Substitutions in an antibody Fv against a Poaceae glycosyltransferase

The target, a glycosyltransferase from Poaceae: MTNLVDEEVKAEAAHFVFVPLMAQGHIIPAVDTALLLATHGALCTIVATPSTAARVRPTVESARRSGLPVSLVDFPLDYAAVGLPDGIPGGADNMDNVPPEYMLAYFNAVALLREPIEAHLREHAPRPPTCIVSDFCHPWTVELAASLGVPRLTFFSMCAFCGRLVDDVEPLNAAQR

The starting Fv, numbered sequentially along each chain: VH: EVKLEESGGGLVQPGGSMKLSCAASGFTFPPQYIDWVRQSPEKGLEWVAEIDLSTEDSAIHYAESVKGRFTVSRDDSKSSVYLQMNSLRAEDTGIYYCSGDDFLYWGQGTLVTVSA VL: QVVLTQSPGIMSASPGEKVTITCSASSSVKPVYWFQQKPGTSPKLWIYSTSGLASGVPARFRGSGSGTSYSLTISRMEAEDAATYYCQQYRDGVVTFGGGTKLEIK

Co-folded model of the target and the binder:
Amino acid sequence: MTNLVDEEVKAEAAHFVFVPLMAQGHIIPAVDTALLLATHGALCTIVATPSTAARVRPTVESARRSGLPVSLVDFPLDYAAVGLPDGIPGGADNMDNVPPEYMLAYFNAVALLREPIEAHLREHAPRPPTCIVSDFCHPWTVELAASLGVPRLTFFSMCAFCGRLVDDVEPLNAAQR
Amino acid sequence: EVKLEESGGGLVQPGGSMKLSCAASGFTFPPQYIDWVRQSPEKGLEWVAEIDLSTEDSAIHYAESVKGRFTVSRDDSKSSVYLQMNSLRAEDTGIYYCSGDDFLYWGQGTLVTVSA
Amino acid sequence: QVVLTQSPGIMSASPGEKVTITCSASSSVKPVYWFQQKPGTSPKLWIYSTSGLASGVPARFRGSGSGTSYSLTISRMEAEDAATYYCQQYRDGVVTFGGGTKLEIK
Repeated sequence: MTNLVDEEVKAEAAHFVFVPLMAQGHIIPAVDTALLLATHGALCTIVATPSTAARVRPTVESARRSGLPVSLVDFPLDYAAVGLPDGIPGGADNMDNVPPEYMLAYFNAVALLREPIEAHLREHAPRPPTCIVSDFCHPWTVELAASLGVPRLTFFSMCAFCGRLVDDVEPLNAAQR
Repeated sequence: EVKLEESGGGLVQPGGSMKLSCAASGFTFPPQYIDWVRQSPEKGLEWVAEIDLSTEDSAIHYAESVKGRFTVSRDDSKSSVYLQMNSLRAEDTGIYYCSGDDFLYWGQGTLVTVSA
Repeated sequence: QVVLTQSPGIMSASPGEKVTITCSASSSVKPVYWFQQKPGTSPKLWIYSTSGLASGVPARFRGSGSGTSYSLTISRMEAEDAATYYCQQYRDGVVTFGGGTKLEIK
């Protein structure tokens, strides 16, 4: 029979991995949530791209330097691997700056982060992940969570745009705005 | 399989200089932070410096006891971080560790002895 | 600068005994981390953020505390737990360690 005290100890050792949509309006709430959980002792890893990381790095670094168990890790997008050897205009890795005609390439490049994220989590955390907390727009994070043997939770900051994209699987057009 | 390894320690006279190396190997991605920590019988574990490898600017922080005398640098082509120690004093004697990812990984240490 | 004072400096415990090691801070800190070090080896992260057990740390270990008073507890001492334990804190990016508690097996 499992001891309830033992289960509570395991829950307090939780490691949440946040994989938000790589946009300012999604990474900021993810950081706020991660910091809140960290004040309660949970280990938190926040996944970003270089540009989205740069916008929240002062906040996360301040929390880390106060001793909170948070880390911010960023991965560059490999547009060459998704058929764009010259990248996209401006090298954008923040969705807010991705031209509409390149939005599918952006999401495909972000999906390639699954393996780098998994490798990082196996090497750079004091405990294995407890769950993956992801925007709904990243269906590949279900596969990431499965490979780690943990559940995937949806971070409820999705906008109507992300919900429509996942449901319809249609590429977005700039003309819609 | 992942490893941090210090080198460069030895005997040095007070006022002298010494450069320590910290080499990372076996990592798919390098540690985001490297900290230098030293250990002596008198003081136990003492934090020395930290470098943030996750940014180009390489934010670096030093303990007050070494500020102005010690300098941290990086060479990404060699997966290495260095600790340049100048104006060494007897109280700098100890085993110097490099540690990665908020003290998750530790090397085996390199002994620095500052003695006349 | 925060000073961390560990108590006791040295202690012995028989197998099966409950062990408590304390870490007192000169001013309020949150959180506190713990490291285990055995002779001839490097320190190992043992407890993160006051109460989280690092991977591979036995469930008999527990961390607790708040404010200026923190503790590491072993519910039942094992021979392999003999080591020196250090507490650690951060304030404004400055890291400090306690003086250590050497735990010996009887």

All structures and binding effects here are computed, and none has been measured.

In the starting design, VH Phe27 packs on target His124, VH Asp102 forms a salt bridge with target Arg64, and VL Tyr33 lies against target Gly67, hydrogen-bonding to its backbone. Would VH F27L/D102T with VL Y33N hurt binding?

Prediction: Yes, it is predicted to hurt. VH Leu27 still reaches His124, but VH Thr102 offers Arg64 only a hydrogen bond and VL Asn33 makes no lasting contact. Either loss could matter, and the starting design stays.

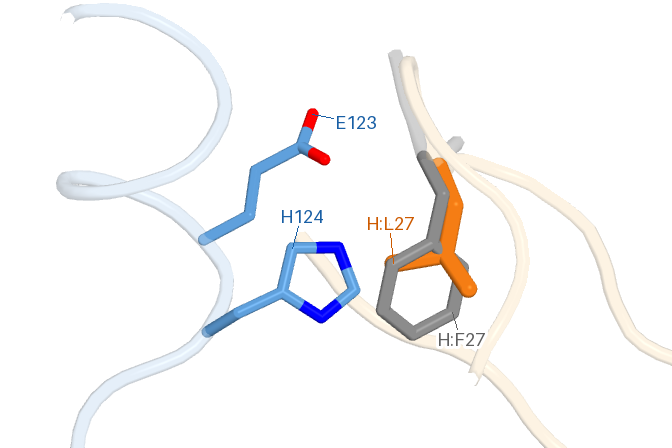
VH F27L near target Glu123 and His124, with the old side chain gray, the new one orange and target residues blue. Throughout, dashed lines are the polar contacts of just the one model drawn; some don't hold up in repeat predictions, and the text doesn't count them.

VH Tyr33 packs against and hydrogen-bonds to target Glu61 and Arg64. VH Thr55 rests on target Arg57, and VL Gly93 bonds backbone to backbone with target Arg65. Should we expect VH Y33R/T55S with VL G93T to leave binding intact, or change it?

Prediction: Change it, much for the worse, with no reliable pose computed. An arginine beside Arg64 may be repelled, though the other substitutions could also contribute.

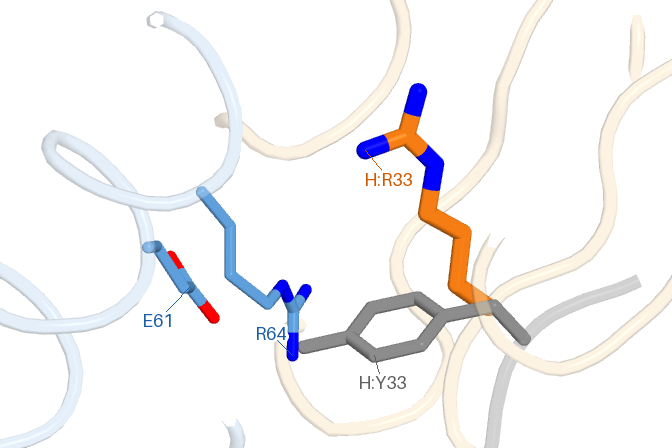
VH Y33R with target Glu61 and Arg64.

VH Thr28, in CDR-H1, packs on target Ala119 and hydrogen-bonds to target Glu123 through both backbone and side chain. Is VH T28V a help, a hindrance, or neither?

Prediction: A large hindrance, leaving the modelled pose uncertain. Valine is about the size of threonine but lacks its hydroxyl, so the side-chain bond to Glu123 is probably important.

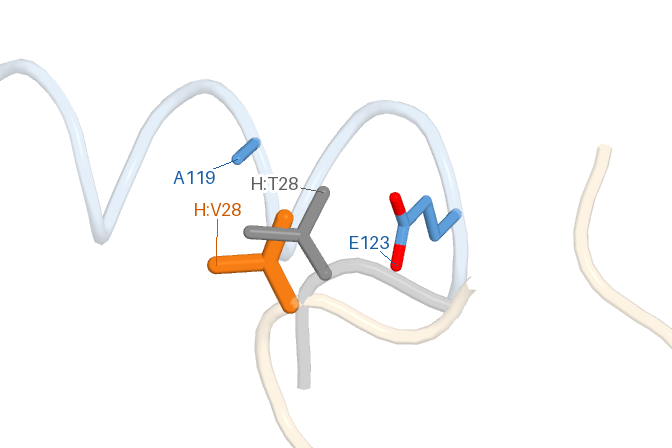
VH T28V overlaid on the earlier pose, with target Ala119 and Glu123.

VH Pro31 grazes target His124, VH Tyr33 holds target Glu61 and Arg64, and VH Leu104 lies against target His124, Ala125 and Pro126. Is VH P31E/Y33W/L104H expected to increase affinity?

Prediction: No; a large decrease is expected, and the Fv cannot be placed with confidence. Losing the tyrosine's hydroxyl, the leucine's nonpolar fit or the proline's stiffness could each be responsible.

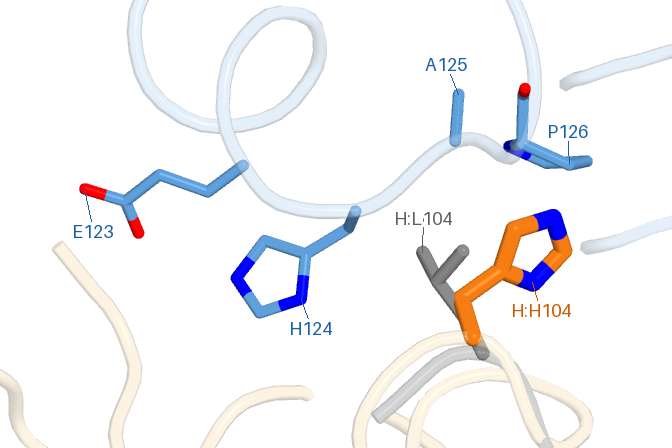
VH L104H overlaid on the earlier pose, with target Glu123, His124, Ala125 and Pro126.

VH Pro30 only brushes target His124, while VH Tyr105 packs on target Glu123 and bonds to its backbone. VH Tyr33 spans target Glu61 and Arg64. Would VH P30V/Y33T/Y105K hurt binding?

Prediction: Yes, it is predicted to hurt badly, and no dependable pose emerges. Two aromatic rings leave the interface together, and threonine is probably too short to reach what VH Tyr33 does.

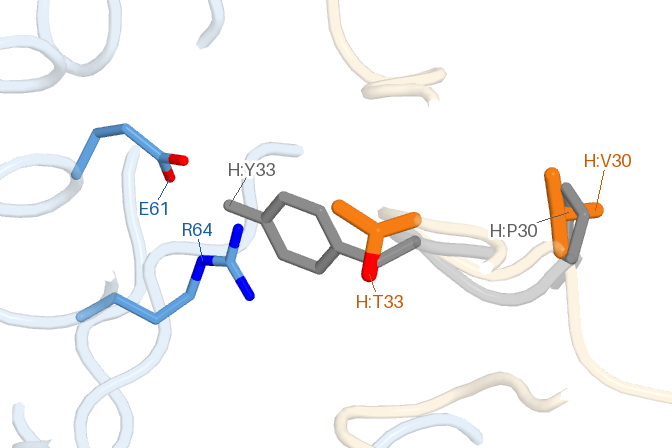
VH Y33T and P30V overlaid on the earlier pose, with target Glu61 and Arg64.

VH Asp101, in CDR-H3, packs on and hydrogen-bonds to target His124, which VH Pro30 skims. VL Tyr33 bonds to the backbone of target Gly67. Should we expect VH P30S/D101L with VL Y33I to preserve binding, or change it?

Prediction: Change it, greatly for the worse, with the computed pose in doubt. Neither leucine nor isoleucine can make a side-chain hydrogen bond, which may explain the result.

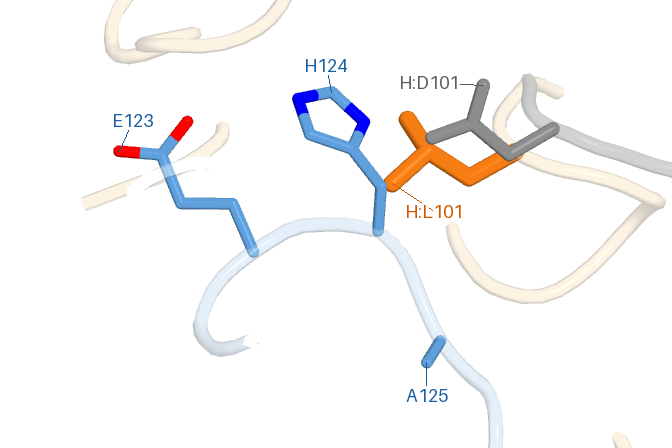
VH D101L overlaid on the earlier pose, with target Glu123, His124 and Ala125.

VH Asp52, in CDR-H2, sits close to target Glu61, and both are negatively charged. What is the verdict on VH D52Q: a help, a hindrance, or neither?

Prediction: A help to modelled binding. VH Gln52 hydrogen-bonds to Glu61, so a neutral amide likely turns a repulsion into an attraction. This becomes the best design so far, and D52Q is carried forward.

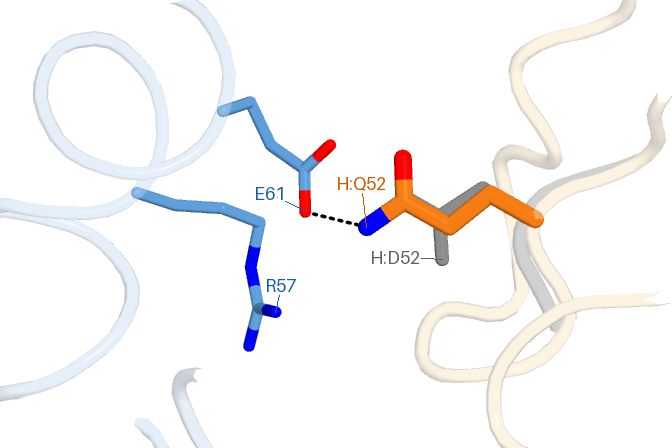
VH D52Q with target Arg57 and Glu61.

VL Lys30, in CDR-L1, hydrogen-bonds to the backbone of target Thr39. Is VL K30L expected to increase affinity?

Prediction: No; a decrease is expected. Leucine gives up that bond and only grazes target Ser66, apparently too little compensation in these surroundings. The best design so far keeps its lysine.

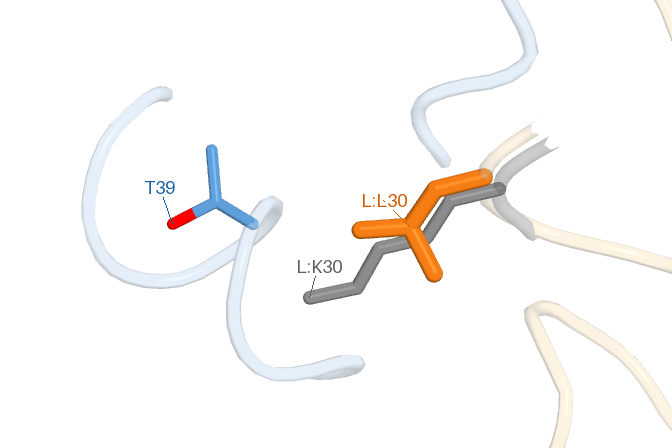
VL K30L with target Thr39.

VH Pro31 lightly touches target His124, and VH Asp101 hydrogen-bonds to it. The backbone of VL Leu53 bonds to target Arg127. Would VH P31T/D101H with VL L53Y hurt binding?

Prediction: Yes, a severe loss is predicted, with no trustworthy pose. Histidine may be a poor stand-in for the compact, charged aspartate beside His124, but this trial cannot separate the three substitutions.

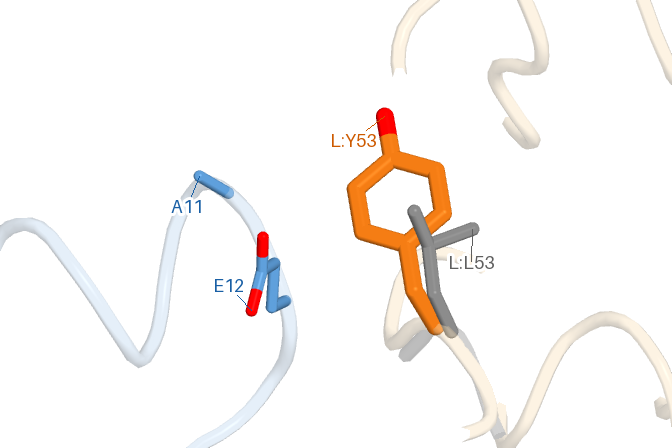
VL L53Y overlaid on the earlier pose, with target Ala11 and Glu12.

VH Tyr33 bonds to target Glu61 and packs on it and target Arg64. VH Thr55 touches target Arg57, and VH Asp101 bonds to target His124. Should we expect VH Y33S/T55S/D101P to leave binding intact, or change it?

Prediction: Change it, far for the worse, and the modelled placement is unreliable. The serines offer less packing surface, while proline lacks aspartate's bonding group and may bend CDR-H3.

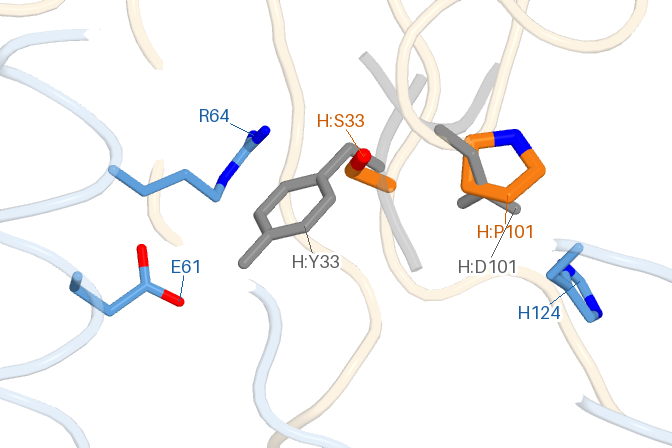
VH Y33S and D101P with target Glu61, Arg64 and His124.

VH Leu104, in CDR-H3, nestles against target His124, Ala125 and Pro126. Is VH L104Y a help, a hindrance, or neither?

Prediction: A large hindrance to computed binding. The tyrosine hardly reaches Pro126, and the pose shifts. CDR-H1 gains contacts with target His120 and His124 but loses others with target Leu72, Phe75 and Ala119. The ring is probably too bulky for the space leucine fills.

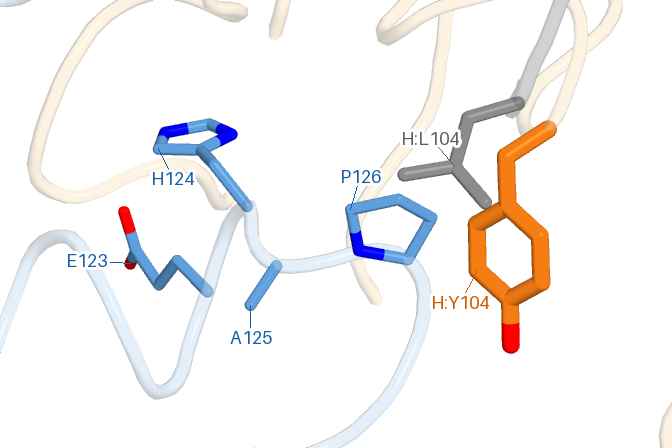
VH L104Y with target Glu123, His124, Ala125 and Pro126.

VL Lys30 bonds to the backbone of target Thr39, VL Pro31 rests on target Gly67, and VL Tyr90, in CDR-L3, packs on target Arg65 and Gly67. Is VL K30L/P31V/Y90R expected to increase affinity?

Prediction: Yes, an increase is expected. VL Leu30 now packs on target Ser66 and Leu68, and VL Val31 stays on Gly67. VL Arg90 lies along target Arg64 and Arg65, despite the like charge, and bonds backbone to backbone with Gly67. VL Asp92 gains a backbone bond to Arg65.

Since K30L alone is predicted to hurt, its partners may let the loops settle so that leucine finds a surface to pack on. All three substitutions are carried forward in the best design so far.

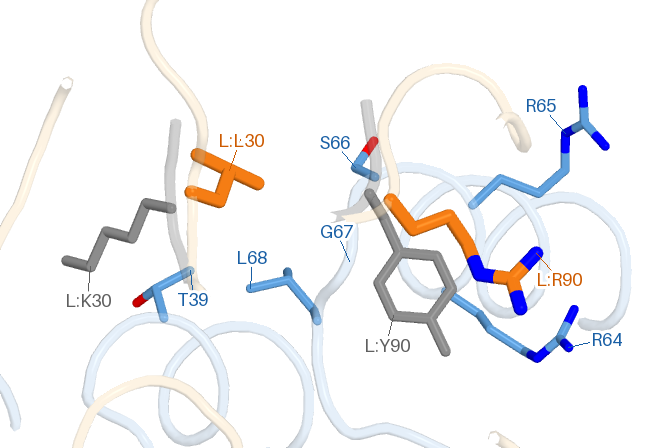
VL Y90R and K30L with target Thr39, Arg64, Arg65, Ser66, Gly67 and Leu68.

VH Phe103, in CDR-H3, has no stable contact with the target. Would VH F103L hurt binding?

Prediction: No, likely no real effect. Leucine also stays clear of the target, which may be why the swap is tolerated. A hydrogen bond appears between VL Ser51 and target Glu12 without evident benefit, and the substitution is not kept.

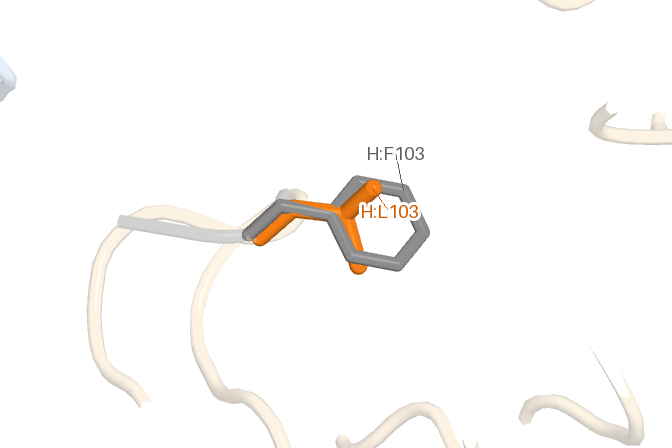
VH F103L, with no target residue close enough to draw.

VH Gln52 bonds to target Glu61, VH Asp102 forms a salt bridge with target Arg64, and VL Val31 packs on target Gly67. Should we expect VH Q52D/D102N with VL V31A to leave binding intact, or change it?

Prediction: Leave it about intact in the model. VH Asp52 again faces the like charge of Glu61 and VL Ala31 scarcely meets Gly67, while VH Asn102 and VH Tyr33 hydrogen-bond to Arg64. Those bonds may offset the losses, though the contacts do not fully explain the tie. Neither the glutamine nor this salt bridge seems indispensable here. The best design so far stands.

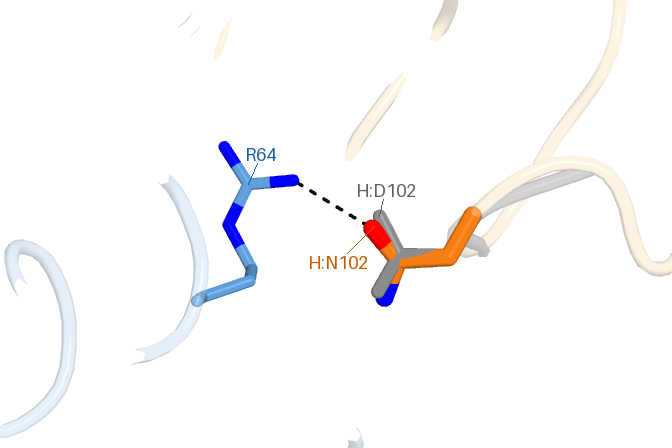
VH D102N with target Arg64.

VH Ile34, in CDR-H1, makes no consistent target contact. Is VH I34M a help, a hindrance, or neither?

Prediction: Neither, really, for computed binding. Methionine is similarly nonpolar and also misses the target. VH Phe29 loses its packing on target His120 at no apparent cost, and isoleucine stays.

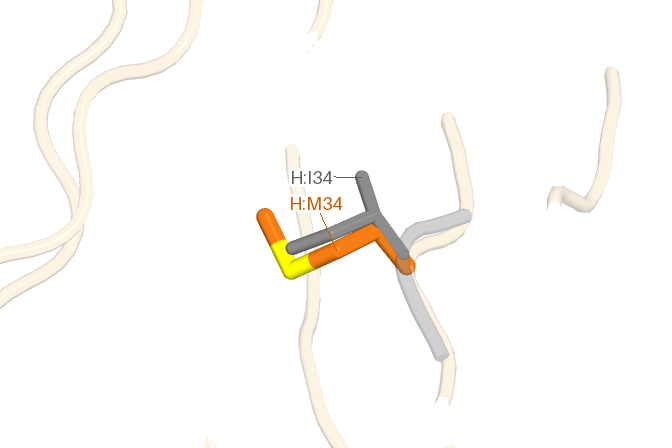
VH I34M, with no target residue near enough to show.

VL Asp92, in CDR-L3, hydrogen-bonds through its backbone to target Arg65. Is VL D92N expected to increase affinity?

Prediction: No; no change is expected. Asparagine keeps the same backbone bonds, suggesting that the charge matters little here. The substitution is not adopted.

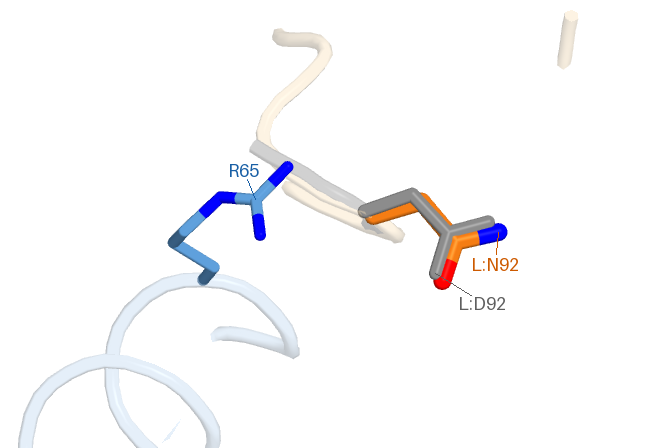
VL D92N with target Arg65.

VL Asp92 therefore remains, its backbone bonded to target Arg65. Would VL D92Y hurt binding?

Prediction: No, likely no real effect. Tyrosine keeps the backbone-to-backbone bond, although VH His61 loses hold of Arg65. VL Val31 moves from target Gly67 to Pro69, VL Leu30 picks up Gly67, and VH Gln32 gains packing on target Val73. These trades seem to balance, and aspartate is retained.

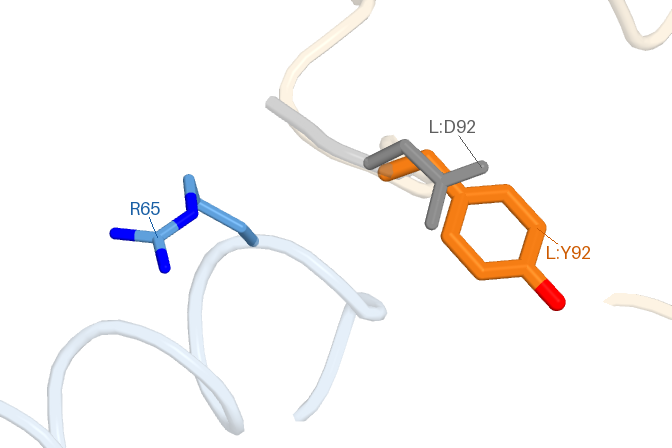
VL D92Y with target Arg65.

The best design overall carries VH D52Q and VL K30L/P31V/Y90R. It is predicted to bind far better than the starting design, with a confidently modelled interface.

Its sequence: VH: EVKLEESGGGLVQPGGSMKLSCAASGFTFPPQYIDWVRQSPEKGLEWVAEIQLSTEDSAIHYAESVKGRFTVSRDDSKSSVYLQMNSLRAEDTGIYYCSGDDFLYWGQGTLVTVSA VL: QVVLTQSPGIMSASPGEKVTITCSASSSVLVVYWFQQKPGTSPKLWIYSTSGLASGVPARFRGSGSGTSYSLTISRMEAEDAATYYCQQRRDGVVTFGGGTKLEIK

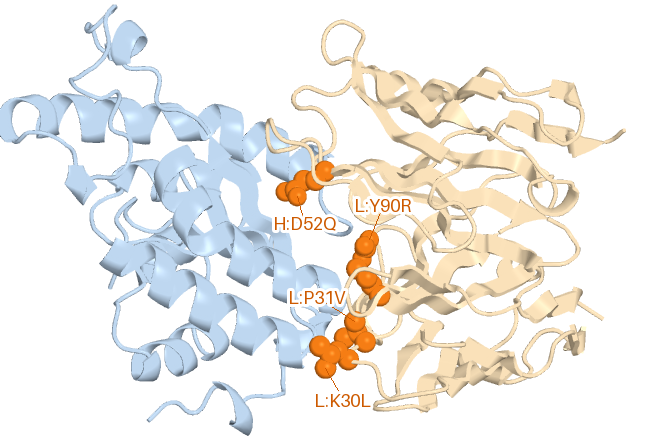
The whole final complex, with the target pale blue, the binder pale orange and the side chains that differ from the start as orange spheres.

Along the target's stretch from Ala119 to Pro126, the predictions favor a small hydroxyl side chain at VH 28 for Glu123 and a leucine-sized nonpolar one at VH 104. Single substitutions give the clearest evidence for these two. VH Phe29, Asp101 and Tyr105 also contact this stretch, though none is tested alone.

At target Glu61 and Arg64, the predictions favor tyrosine at VH 33 and a hydrogen-bonding partner for Arg64 at VH 102. A neutral amide at VH 52 helps in the starting background, although aspartate is tolerated in a later combination. Along target Arg64 to Leu68, they favor VL Leu30, Val31 and Arg90 as a set, with backbone bonds from VL Tyr33 and CDR-L3. VH 34, VH 103 and VL 92 tolerate the replacements tried.

The predictions argue against removing the hydroxyl at VH 28, putting tyrosine at VH 104, or introducing VL Leu30 on its own. Replacing VH Tyr33 or Asp101 also looks risky: every variant that does so is predicted to bind far worse, though always alongside other substitutions.